The starting design is a 72-residue minibinder that lays two helices against a DUF3775 domain-containing protein from Rhodobacterales.

Target sequence: MTELAIPPHALRRMIEQLRTLSVADTPSEDAGHDMRRGELQAEIEALDRDQQHELVALLWLGRGDFTDDEWEDAVALARERHVGPCFDYVMSHPMAADELAAGLEEIGHDDVLSDVSR

Starting design: SRERKRRLADEFFGAMREIRREASRLIKEEAARRYEPGSPEYWDVVRPARRAVSRELERRALAFLRWLRAQP

Co-folded model of the target and the binder:
């Protein structure tokens, strides 16, 4: 049984924010882009360390680096290798929104993603 | 134009998510024909195949985003 410390509504929101940011123009053309980026950063920074390790582990599951049977191993590795801001790490992945969503599906939490209307 | 780009991106990434989901299903089905699901041998087949899918989708996403950002 895999219980996430990150609230489902926060994951849904972060995934949507990442999708929105991936299509945004340069900051000079969209002041709203800077605000949305800052909002996502604030939300990730508000997660405690355990929650940030879960976020990274979800990303790795979605990428195929781990399987659902290895969830605890992925979280442990994220804890061991945590260096630098989680936000910067997440943003370094162009497929982050899809990878997080895929990770949730792998551990059986794809109902978090069912609200396509938001 | 921003609104159109968002719609195109939603369609593209939605399609990529469906491809990933279907590919994962097929990979697991093939592995299960030879090995007990959940066994080490099963995961030795599934893990690298799912990783290869992710790398291909990442290539497509990078190309798509470059194209999208170049649009007026």
């Amino acid at each position: 049984m895999t219980e996430l410390a990150i609230p489902p509504h926060a994951l849904r929101r972060m995934i949507e924010q990442l999708r929105t940011l991936s299509v945004a123009d340069t900051p000079s053309e969209d002041a709203g882009h800077d605000m949305r980026r800052g909002e996502l950063q604030a939300e990730i920074e508000a997660l405690d360390r355990d929650q940030q390790h879960e976020l990274v582990a979800l990303l790795w599951l979605g990428r195929g680096d781990f399987t659902d049977d290895e969830w605890e191993d992925a979280v442990a590795l994220a804890r061991e290798r945590h260096v630098g801001p989680c936000f910067d790490y997440v943003m370094s992945h162009p497929m982050a929104a899809d990878e997080l969503a895929a990770g949730l599906e792998e551990i059986g939490h794809d109902d978090v993603l069912s609200d396509v209307s938001r | 134009s921003r609104e159109r780009k968002r719609r195109l991106a939603d369609e593209f990434f939605g399609a990529m998510r469906e491809i990933r989901r279907e590919a994962s299903r097929l990979i697991k089905e093939e592995a299960a024909r030879r090995y007990e699901p959940g066994s080490p041998e099963y995961w030795d087949v599934v893990r690298p195949a799912r990783r290869a899918v992710s790398r291909e989708l990442e290539r497509r996403a990078l190309a798509f985003l470059r194209w999208l950002r170049a649009q007026p």

Basic side chains on both helices meet the target's acidic residues, including D65, E70, D98, E105 and E106, while nonpolar ones rest on its V23, P94 and M95. All structures and outcomes here come from computational prediction and assessment of the interface, not from measurement. Each variant is compared with the parent, the best design up to that point.

The first swap is R50F, in helix 2. The arginine forms a salt bridge with the target's E106, hydrogen-bonds to its L61 backbone and lies against G64. The result is a large predicted loss, and the variant cannot be placed reliably. Phenylalanine has neither a charge nor a side-chain hydrogen-bond donor, which probably leaves this polar site unsatisfied.

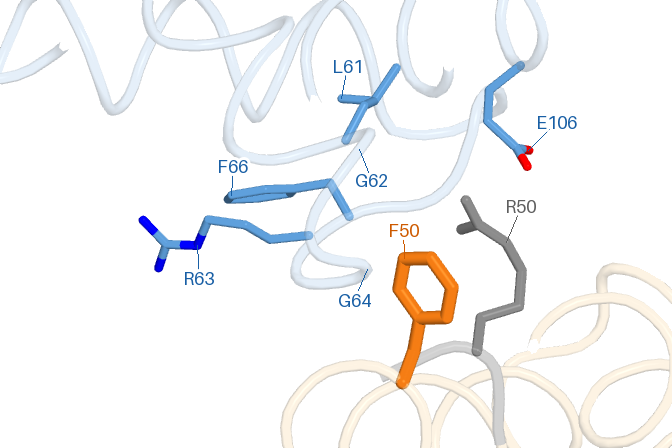
R50F near the target's L61, G64 and E106, with the old side chain gray, the new one orange and target residues blue. Dashes in these pictures mark polar contacts in a single prediction; the description keeps to bonds found in a majority of the models.

The next variant combines K28M, L57V and E58Y. K28 pairs with the target's E106, L57 grazes its M95, and E58 pairs with its R63 while resting on P94. Together the swaps are predicted to diminish binding, and no dependable pose emerges. Removing charged partners from both helices is a plausible cause, though the effects cannot be separated.

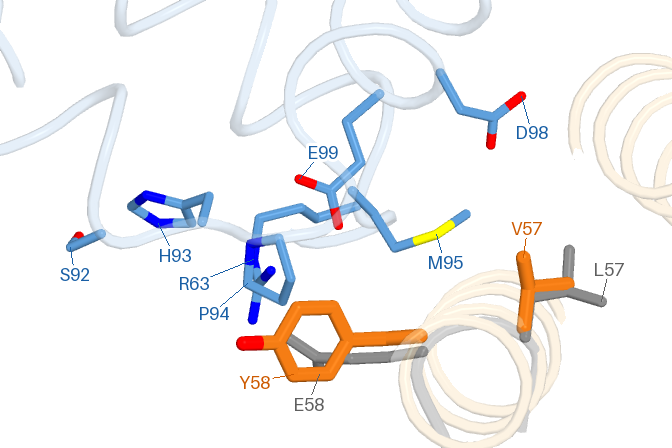
E58Y and L57V, overlaid on the parent's pose, near the target's R63, P94 and M95.

A9V enlarges a helix 1 residue that sits against the target's V23. Predicted binding is essentially unchanged. Valine keeps that contact while the binder's L68 loses its own with V23, so the added bulk seems to buy nothing. The parent stays.

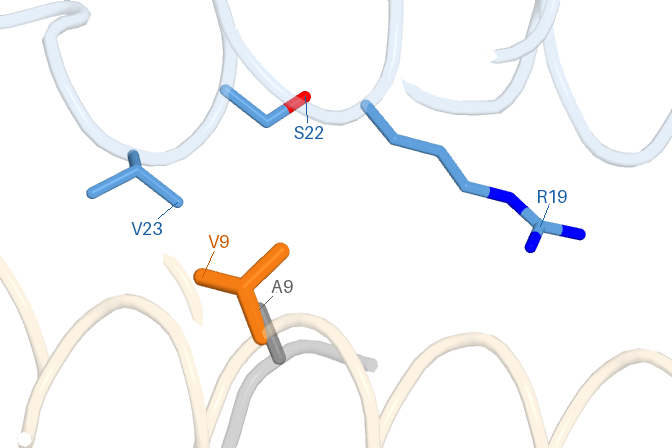
A9V beside the target's R19, S22 and V23.

R20K alters a helix 1 arginine that pairs with the target's D98, hydrogen-bonds to its G62 backbone and touches A102. This brings a predicted loss, with the binder's position left uncertain. Lysine preserves the charge, so what is missing is probably arginine's longer reach and its broad guanidinium group, which can engage several partners at once.

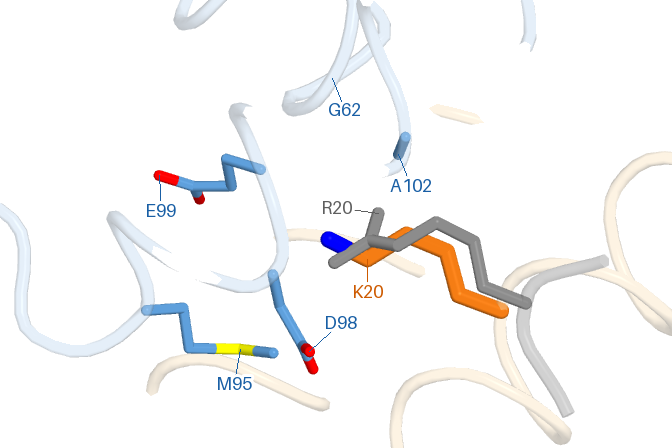
R20K among the target's G62, D98 and A102.

S24T adds a methyl group to a helix 1 residue that only brushes the target's E106. The swap is predicted to boost binding, and this variant becomes the parent. Threonine is no more engaged than serine was. Elsewhere, the hydrogen bond to the target's G62 backbone passes from the binder's S54 to its R50, and L68 comes off the target's V23. A small shift in seating may be responsible, but the contacts offer no clear explanation.

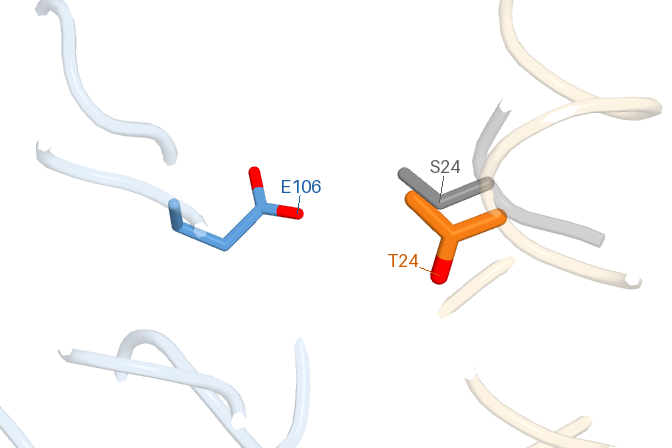
S24T next to the target's E106.

R51H changes a helix 2 arginine that lies along the target's G64 and D65 and forms a salt bridge with the latter. A predicted loss follows. Histidine hydrogen-bonds to D65, but being shorter and mostly neutral, it apparently cannot make up for the ion pair and the packing.

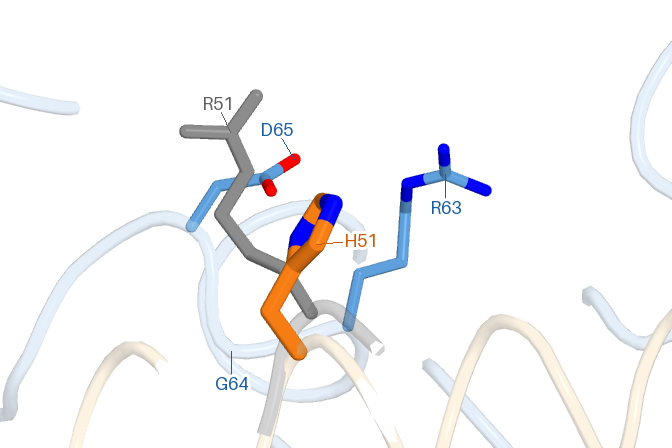
R51H beside the target's G64 and D65.

L68R falls near the end of helix 2, where the parent's leucine has no consistent contact with the target. It yields a large predicted gain and joins S24T in the parent. The arginine hydrogen-bonds to the backbone of the target's V23, and the binder's F13 now rests on the target's S22. A long donor side chain probably secures this end of the interface in a way leucine cannot. The binder's E58 also comes near the target's like-charged E99, evidently without cancelling the benefit.

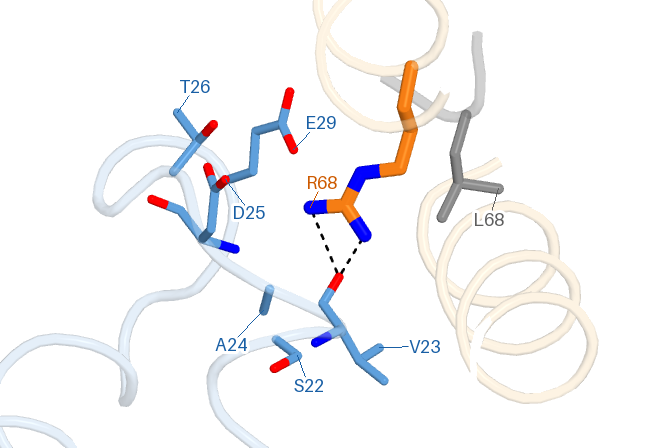
L68R near the target's V23, A24 and D25.

K5R, D10L and E58Y are then applied together. K5 has no regular partner, D10 skims the target's V23, and E58 contacts its R63 and P94. The combination is predicted to diminish binding. R5 gains a salt bridge to the target's D25 and L10 settles on V23, but Y58 keeps only the P94 contact, and the binder's R20 loses a pairing with the target's E99. The broken salt bridges may outweigh the additions.

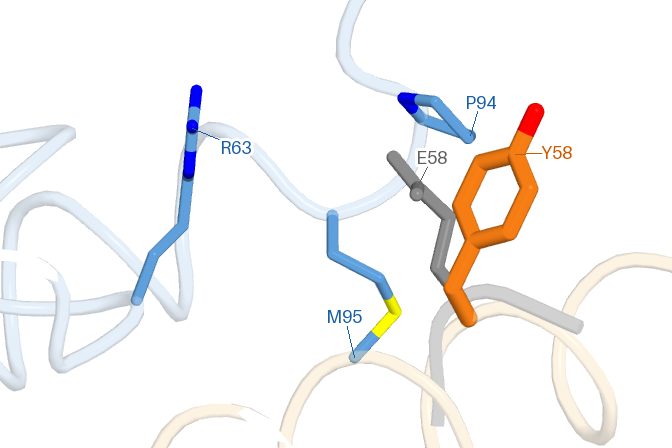
E58Y near the target's R63, P94 and M95.

Another variant carries D10W, L57S and L65E. The original residues make only glancing contacts with the target: D10 with V23, L57 with M95, and L65 with S22 and P94. The predicted loss is large, and no trustworthy pose is found. Such light contacts do little to explain it, though a bulky ring might crowd V23, and polar replacements for the leucines might weaken the binder's own packing.

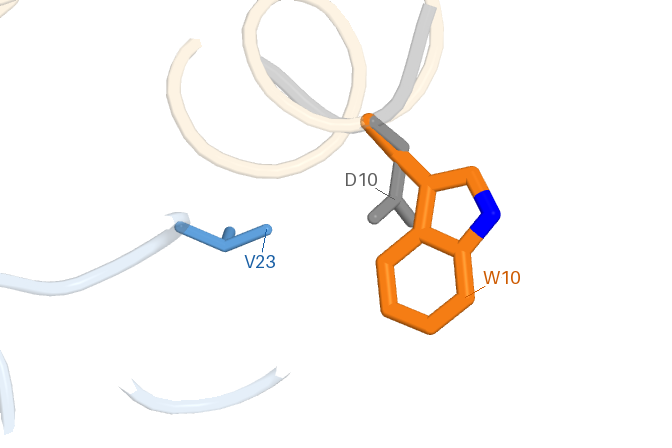
D10W, overlaid on the parent's pose, by the target's V23.

E58N is made alone, at the glutamate that pairs with the target's R63, rests on P94 and lies near E99. It is predicted to diminish binding sharply. Asparagine still touches P94 and removes the like-charge encounter with E99, but the salt bridge is gone. New packing by the binder's K5 and R51 does not compensate. This single swap suggests that pairing with R63 is worth more than any repulsion from E99 costs.

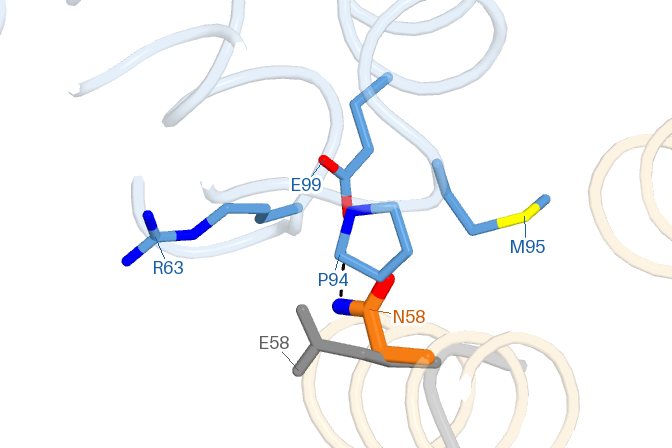
E58N among the target's R63, P94 and E99.

E58M, A61L and R68V all lie in helix 2, replacing the partners of the target's R63, M95 and V23 backbone, respectively. They produce a large predicted loss and an unresolved pose. Neither methionine nor valine can supply the polar interaction it replaces, and leucine may be too big for position 61, but no swap can be singled out.

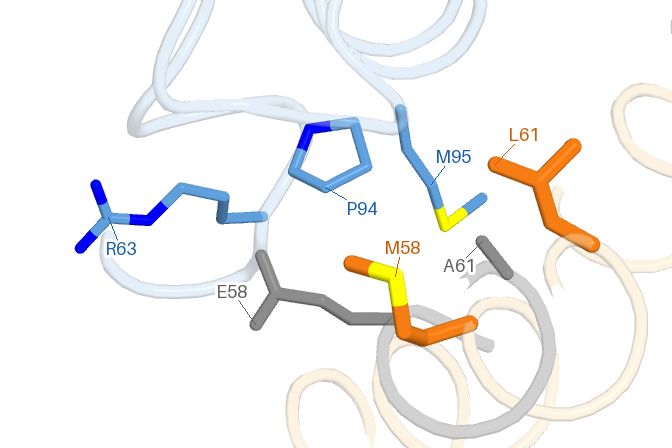
E58M and A61L near the target's R63, P94 and M95.

F13W is combined with E58S and R68L. F13 rests on the target's S22 and M95, E58 pairs with its R63, and R68 bonds to its V23 backbone. Here too the predicted loss is large. W13 keeps M95, reaches the target's R19 and hydrogen-bonds to S22, while L68 leans on V23 and S58 is almost out of contact. Losing the polar links at 58 and 68 probably dominates, consistent with the single swaps there, so the worth of tryptophan remains unknown.

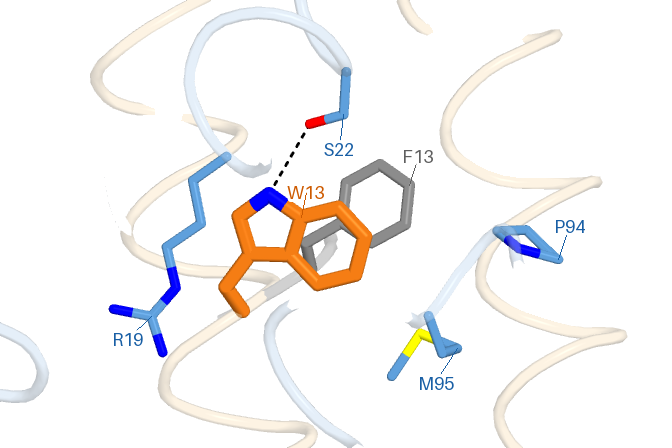
F13W beside the target's R19, S22 and M95.

R51W, S54Q and E58S run along one face of helix 2. R51 pairs with the target's D65, S54 hydrogen-bonds to its R63 backbone, and E58 pairs with the R63 side chain. The variant is predicted to diminish binding greatly and has no convincing placement. It likely gives up too much of the hold on this stretch, and glutamine may not fit where serine did.

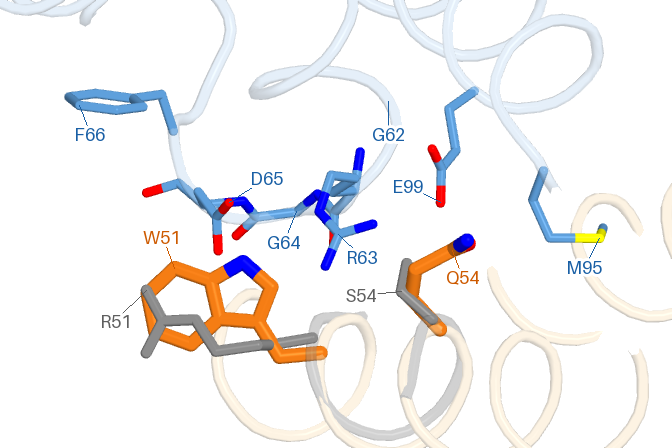
S54Q and R51W, overlaid on the parent's pose, along the target's R63, G64 and D65.

R17K, R50K and L65F come as a set. R17 touches the target's D98 close to its like-charged R19. R50 links the target's E106 with the backbone of L61 and G62, and L65 grazes S22 and P94. The outcome is a large predicted loss. K17 nearly leaves D98, and F65 packs against S22 and V23. K50 retains the salt bridge but loses the backbone bonds. Taken with R50F, this suggests that position 50 needs arginine's hydrogen bonding as well as its charge, although the other swaps may contribute.

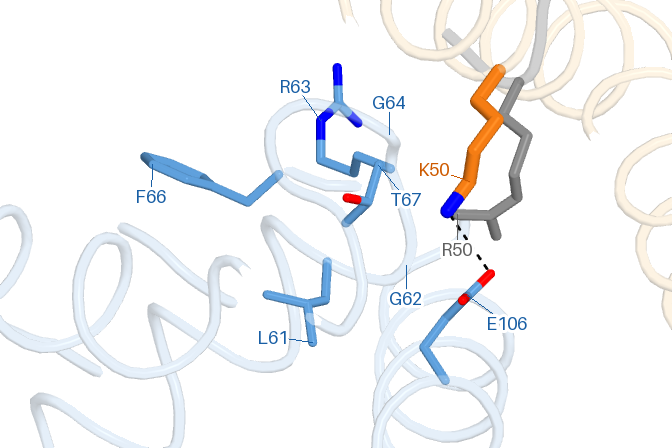
R50K near the target's L61, G62 and E106.

M16Y replaces a helix 1 methionine that nestles against the target's M95. Predicted binding is much diminished. Tyrosine still touches M95, while the binder's R6 loses contact with the target's V23. A rigid ring may fit less well than a flexible methionine, but the contacts alone do not account for so large an effect.

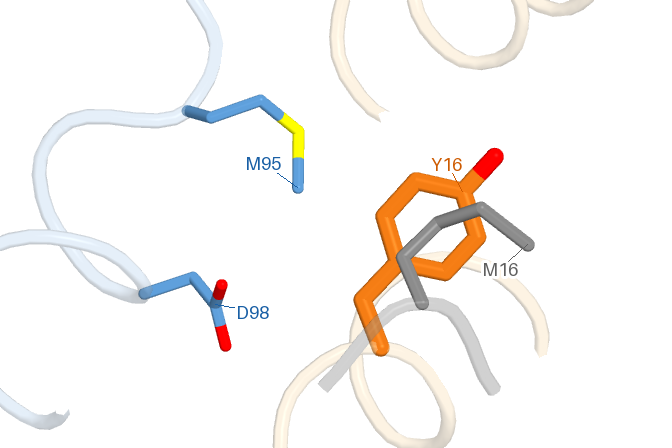
M16Y next to the target's M95 and D98.

D10E, R17A and W43K are spread across both helices. D10 brushes the target's V23, R17 touches its D98 near R19, and W43 lies on its T67. They bring a predicted gain, and all are kept. The longer E10 packs against V23, and A17 removes a positive charge near R19 while hardly touching D98. K43 keeps the T67 contact and adds salt bridges to the target's D69 and E70. Better charge matching is a likely reason, but the credit belongs to the group.

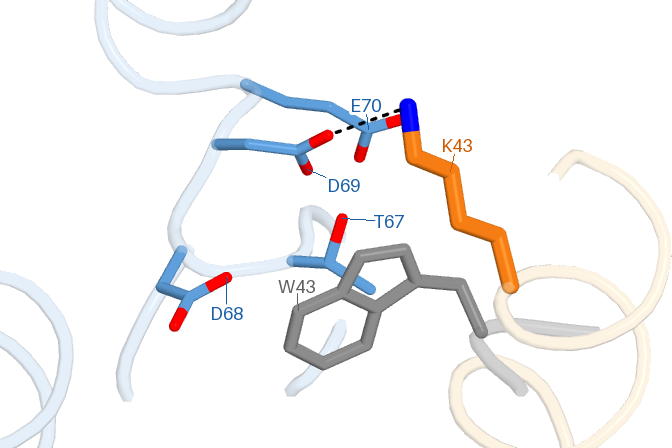
W43K beside the target's T67, D69 and E70.

This variant is the best overall. With D10E, R17A, S24T, W43K and L68R, it has a confidently modelled interface and a large predicted gain over the start.

Final design: SRERKRRLAEEFFGAMAEIRREATRLIKEEAARRYEPGSPEYKDVVRPARRAVSRELERRALAFLRWRRAQP

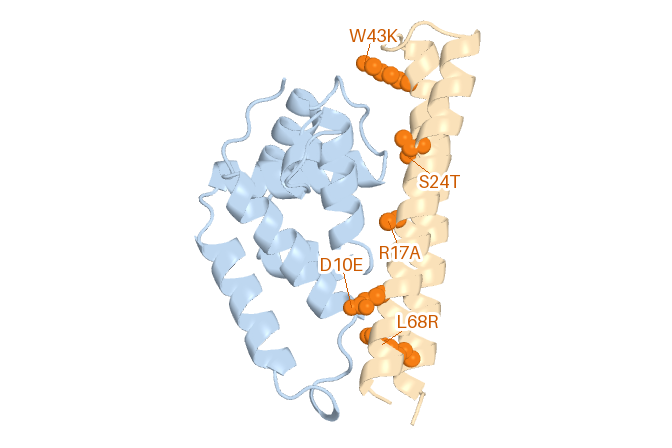
The final complex, with the target pale blue, the binder pale orange and side chains that differ from the start as orange spheres.

The predictions favor a binder that meets this target's acidic surface with basic side chains that can also reach its backbone. Arginine is preferred at 20 for the target's D98, E99 and G62, at 50 for E106, L61 and G62, at 51 for D65, and at 68 for the V23 backbone. Lysine at 43 suits the target's D69 and E70, although it was tested only alongside other swaps. Position 58 calls for the opposite charge, a glutamate facing the target's R63.

Around the target's M95, the favored design keeps F13, M16 and A61, and it retains threonine at 24 for reasons that are less clear. The predictions argue against neutralizing position 58, treating lysine as a substitute for arginine at 20 or 50, shortening R51 to histidine, and placing an aromatic ring at 16 or 50.